# Designing a minibinder for a Micromonospora addiction module component

The target is an addiction module component from Micromonospora, possibly a single domain of it: MKVHDPSSQAMQKDYEISDIERLMGKRDWKNYDEVISWLKKEGDEDRRFTPGEVQHMIDDLSRARDKRMDFVRDPEQLYQKLKSSR

The starting binder is a 92-residue miniprotein: SVEEEIRREAEEVIEEEIRGLPEEARRKIRRIFRMAVEIILHFKGSLPGKLLFYALFINGASKKIKSERDREVMRRIFKRLLRVFRRILRAA

All structures and binding effects described here come from computer models, and none is an experimental measurement.

## Helix 3 and its neighbors

What do the binder substitutions E38L and P48K do together? They are predicted to impair binding severely, and the model cannot place the variant reliably. In the starting design, Glu38 lies against target Tyr79 and Pro48 against target Glu53 and Met57. A long, charged lysine may fit poorly where a compact ring sat, though either substitution could be responsible.

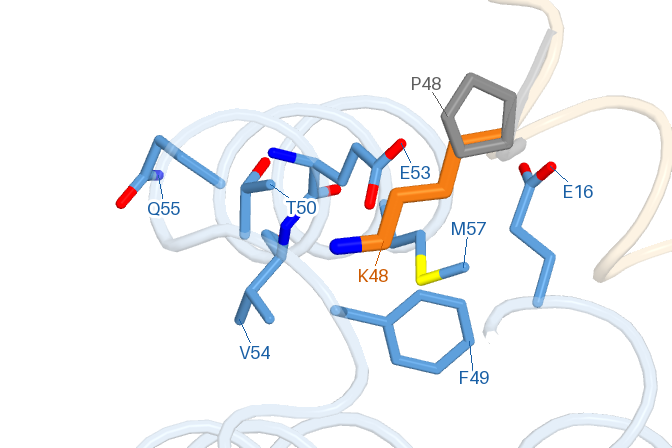
P48K laid onto the earlier pose near target Phe49, Glu53 and Met57, with the old side chain gray, the new one orange and target residues blue. In every panel, a dashed line is a polar contact in that particular model; a bond that most other predictions lack is treated as absent in the text.

How does N59E with R86Y fare? Predicted affinity is essentially unchanged, so the starting design remains the running best. Position 59 trades a hydrogen bond to the backbone of target Met24 for packing against that residue. Tyr86 gives up arginine's salt bridge to target Glu16 but hydrogen-bonds to it and rests on Lys13 and Ile17, which may compensate.

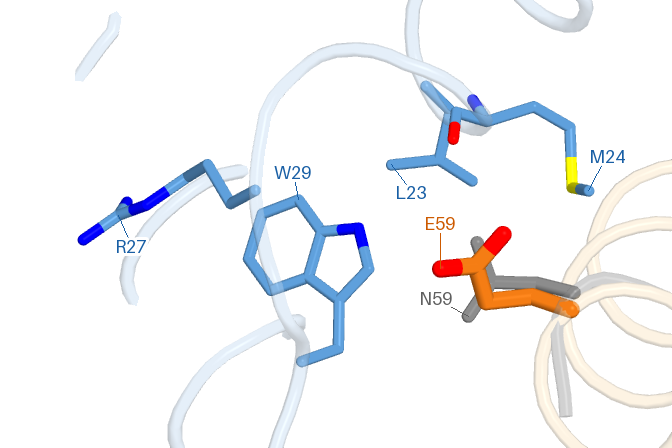
N59E beside target Met24, Arg27 and Trp29.

What about E38D with F57R? The pair comes out behind in the prediction, with no dependable pose. Aspartate shortens the side chain that met target Tyr79, while arginine brings a charge to where Phe57 touched target Pro75, a ring better suited to nonpolar partners.

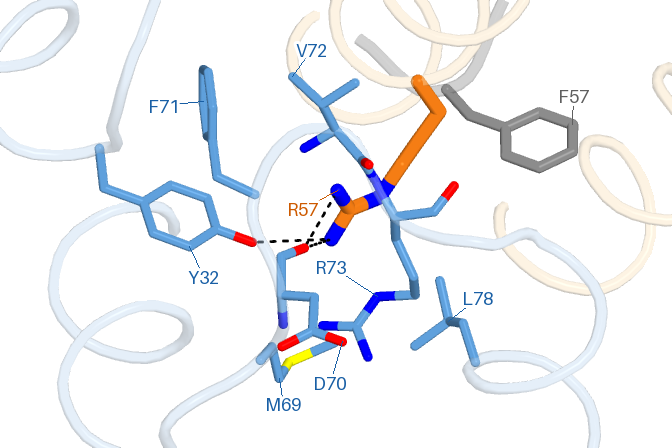
F57R near target Tyr32, Phe71 and Leu78.

What happens with M35K and F53I? Predicted affinity increases sharply, making this the running best. Met35 only leaned on target Glu76, whereas Lys35 takes over the salt bridge to it from binder Arg31 and also packs against target Tyr79. Ile53 keeps phenylalanine's contacts with target Tyr32 and Leu61 but drops Asp60 and Ala64. Charge pairing, a neater hydrophobic fit or both could explain the gain.

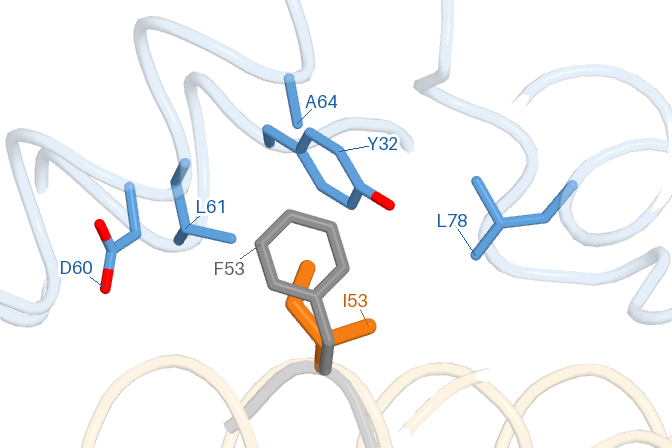
F53I among target Tyr32, Asp60, Leu61 and Ala64.

How does the design respond to A55L, L56I, N59G and R90K? It falls far behind in the prediction and has no reliable placement. Leu56 had nestled among target Trp29, Tyr32, Val35 and Val72, and Asn59 against Met24, while the other two barely reached the target. Reshaping that hydrophobic contact is one plausible cost, and glycine may also weaken the helix.

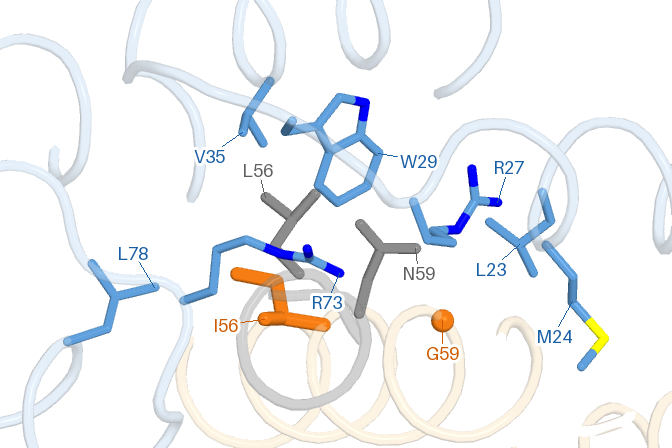
L56I and N59G near target Met24, Trp29 and Val35.

What follows from G60D and R90T? They are predicted to impair binding. Gly60 only grazed target Val72, whereas Asp60 presses against target Pro75, and Thr90 loses a faint contact with target Lys13. A charge against proline may be unfavorable, even though binder Asn59 gains a hydrogen bond to the backbone of target Arg27.

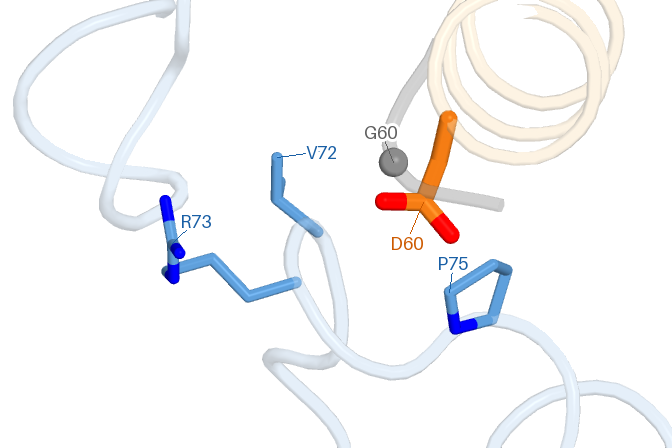
G60D beside target Val72, Arg73 and Pro75.

And N59Q with R90D? Predicted affinity increases, and both are carried forward. One methylene longer than asparagine, Gln59 still packs on target Met24 and also hydrogen-bonds to the backbones of Met24, Arg27 and Trp29. Asp90 makes no lasting contact, so glutamine is the likelier contributor, although it is not tested alone.

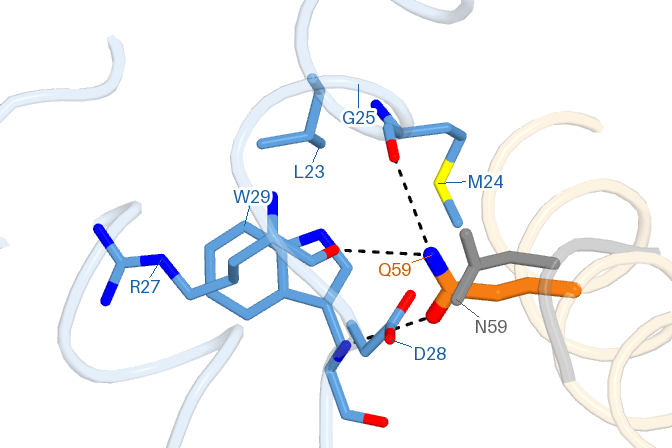
N59Q alongside target Met24, Arg27 and Trp29.

## The hydrophobic center and helix 2

What comes of combining L47F, I53L, L56M and R86L? Predicted affinity decreases steeply, and no convincing complex emerges. Leu47 was peripheral, but Ile53 met target Tyr32 and Leu61, Leu56 filled a largely aromatic patch including Trp29 and Phe71, and Arg86 lay on Tyr15 and Ile17. All the replacements are hydrophobic, suggesting that oiliness alone is not enough.

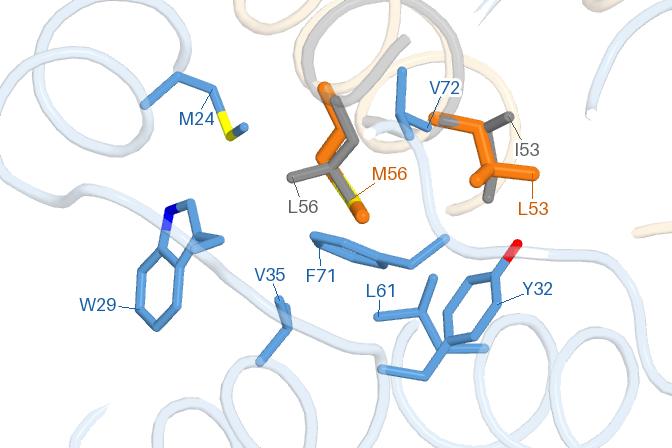
L56M and I53L among target Trp29, Tyr32, Leu61 and Phe71.

What is the effect of L52E with G60L? The variant comes out far behind in the prediction, without a trustworthy pose. Leu52 sat among target Leu23, Met57 and Leu61, where burying a carboxylate should be costly. Leucine also adds bulk where Gly60 skimmed target Phe71 and Pro75.

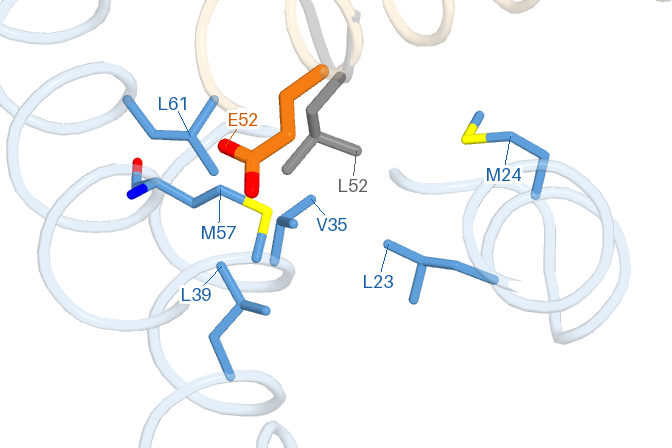
L52E laid onto the earlier pose, near target Leu23, Met57 and Leu61.

How do I39N and K64R perform? They are predicted to impair binding greatly. Polar Asn39 leaves target Leu78 and Leu82, which isoleucine covered, and touches Met69. Arg64 keeps lysine's contact with target Pro75 and swaps a hydrogen bond to the Arg73 backbone for a salt bridge to Glu76, but binder Lys35 loses its own bridge there. Binder Glu38 and His42 lose contacts too, suggesting that helix 2 loosens.

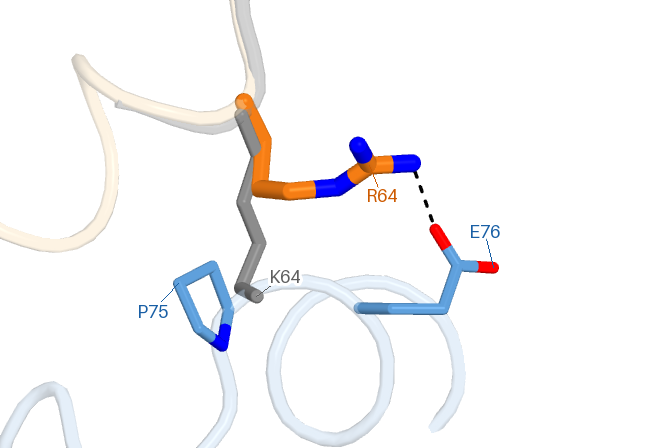
K64R beside target Pro75 and Glu76, with the old binder laid onto the new pose.

What about I39V with D90R? This pair is predicted to improve binding and becomes the running best. Val39 stays nonpolar, keeping target Leu82 and exchanging Leu78 for Tyr79, while the restored Arg90 reaches target Lys13. The smaller valine may seat helix 2 better, but the contacts do not settle which substitution helps.

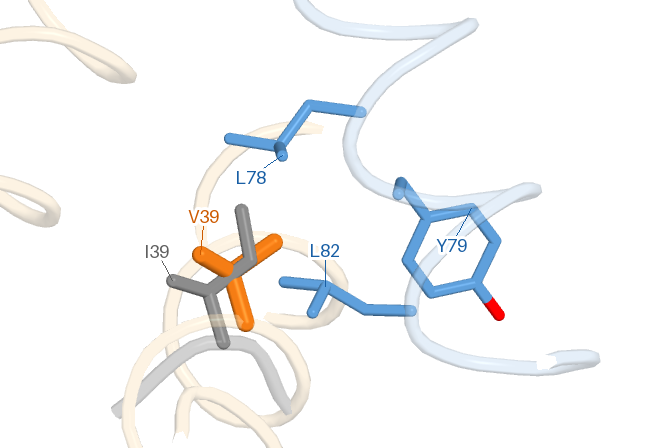
I39V facing target Leu78, Tyr79 and Leu82.

Where do K44M, L52V, R83K and R86M lead? Predicted affinity decreases markedly, and the binding pose is uncertain. Lys44 scarcely met the target, and Arg83 rested on target Ile17. Valine may underfill Leu52's pocket, while methionine cannot reproduce binder Arg86's salt bridge to target Glu16 or its hydrogen bond to the Lys13 backbone.

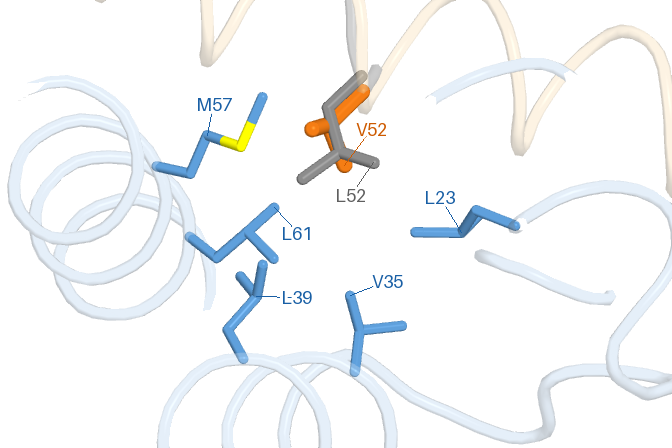
L52V laid onto the earlier pose, near target Leu23, Met57 and Leu61.

How does P48E with Q59D turn out? It lands far behind in the prediction, with no well-defined pose. Glutamate puts a negative charge where Pro48 touched target Glu53 and Met57. Aspartate is shorter than Gln59 and lacks its amide hydrogens, so it probably cannot keep the same bonds to the target backbone.

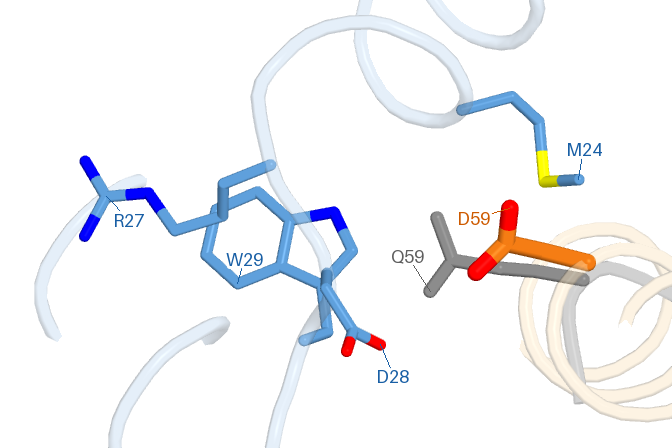
Q59D laid onto the earlier pose, beside target Met24, Arg27 and Trp29.

What happens under K35M, H42Y, I53F and R86A? The set is predicted to impair binding substantially. Met35 cannot form lysine's salt bridge to target Glu76, though binder Arg31 resumes it, and Ala86 abandons target Lys13, Glu16 and Ile17. Tyr42 replaces a hydrogen bond to target Arg86 with packing. Phe53 reaches further than isoleucine, to target Leu78 and Leu82, yet binder Leu56 loses target Tyr32, perhaps through crowding.

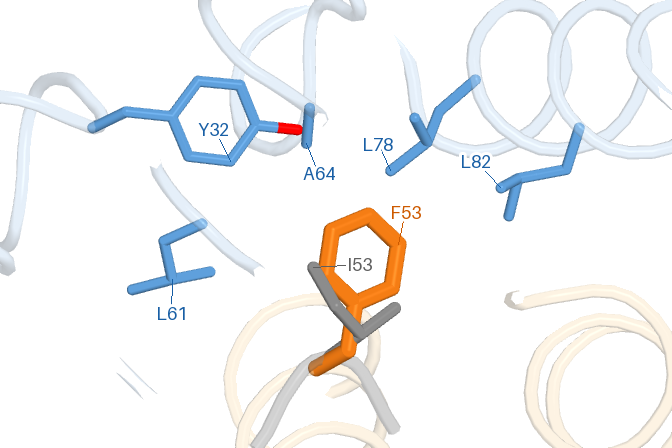
I53F among target Tyr32, Leu61, Leu78 and Leu82.

Do K35R and I53V make a difference? Predicted affinity holds about level, and neither is kept. Arg35 preserves both the salt bridge to target Glu76 and the packing on Tyr79. Val53 only brushes target Tyr32 and Leu61, so snug contact there may be less important than avoiding bulk.

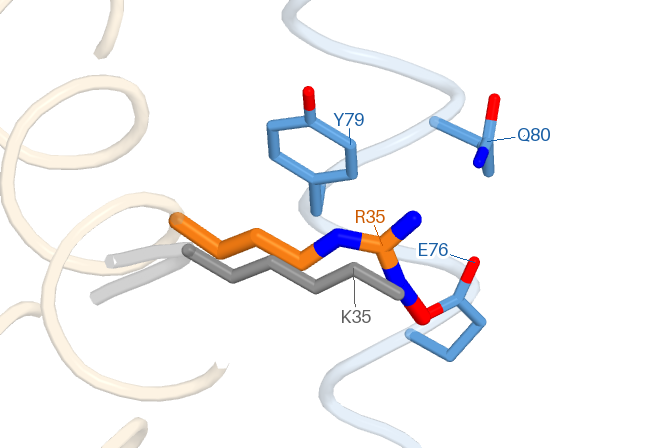
K35R next to target Glu76, Tyr79 and Gln80.

## The target's C-terminal end and the helix 3 face

What results from V37P, I40V, H42G and K63L? The variant comes out ahead in the prediction and becomes the running best. His42's hydrogen bond to target Arg86 gives way to one from the Gly42 backbone to target Ser85. Binder Glu3 and Glu38 now form salt bridges with target Arg86, and Leu41 packs against it, perhaps outweighing Lys63's lost bridge to target Asp28. Positions 37 and 40 make no steady contact, so any effect of theirs is probably indirect.

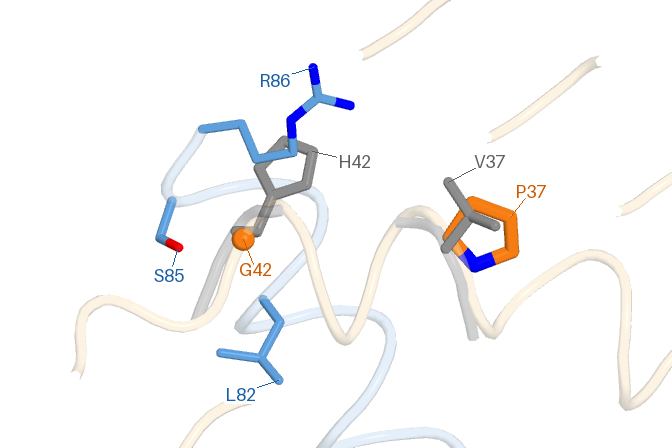
H42G and V37P near target Leu82, Ser85 and Arg86.

How do R7H and L52Y play out? Predicted affinity decreases heavily. His7 removes a positive charge near target Arg86, which should be welcome. Tyr52, however, exchanges target Met57 for Leu23 and Val35 while keeping Leu61, and the binder shifts, with Phe43, Pro48 and Leu51 each losing a contact. The ring may be too large for this pocket.

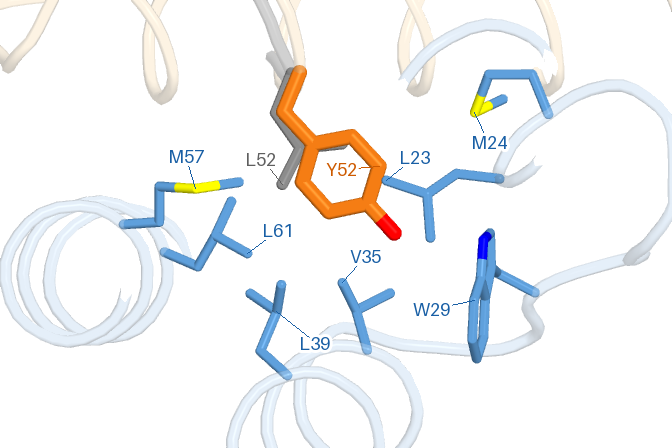
L52Y among target Leu23, Val35, Met57 and Leu61.

What do E3Q, K35M, S46Y and Q59H bring? Together they are predicted to impair binding severely. Gln3 loses the salt bridge to target Arg86, and Met35 again leaves target Glu76 to binder Arg31. Tyr46 keeps its backbone hydrogen bond to target Asp60 but loses serine's side-chain bond. His59 retains the bond to the target Trp29 backbone, so the polar losses elsewhere seem the likelier cause.

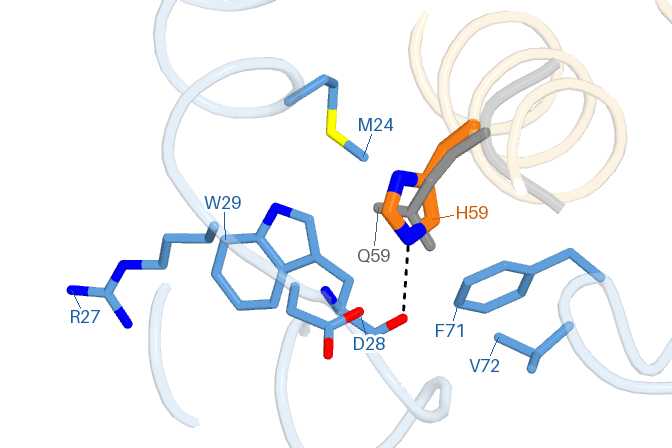
Q59H beside target Met24, Asp28, Trp29 and Phe71.

## The interface as a whole

The best design carries M35K, V37P, I39V, I40V, H42G, F53I, N59Q and K63L. It comes out far ahead of the start in the prediction, with a confidently modelled interface.

Its sequence is: SVEEEIRREAEEVIEEEIRGLPEEARRKIRRIFRKAPEVVLGFKGSLPGKLLIYALFIQGASLKIKSERDREVMRRIFKRLLRVFRRILRAA

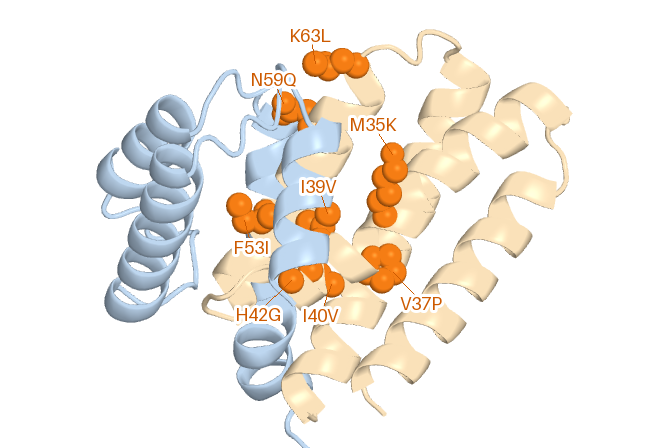
The final complex, with the target pale blue, the binder pale orange and the side chains that differ from the start as orange spheres.

Because substitutions always came in groups, preferences at single positions are inferences. The predictions favor a hydrophobic center of moderate size: binder Leu52 against target Met57 and Leu61, isoleucine or valine at 53 near Tyr32, Leu56 against Trp29 and Phe71, and Val39 against Tyr79 and Leu82. They also favor keeping binder Pro48, Phe57 and Gly60.

Around that center, they favor lysine or arginine at binder position 35 for target Glu76, Gln59 for the backbone around target Trp29, and Ser46 for target Asp60. Binder position 86 appears to need a polar partner for target Glu16, such as arginine or tyrosine. Target Arg86 is met by binder Glu3 and Glu38, with a small Gly42 nearby.

The predictions argue against charges at binder positions 48, 52 and 57, a polar residue at 39, aromatic bulk at 52 or 53, and nonpolar replacements at 35 or 86.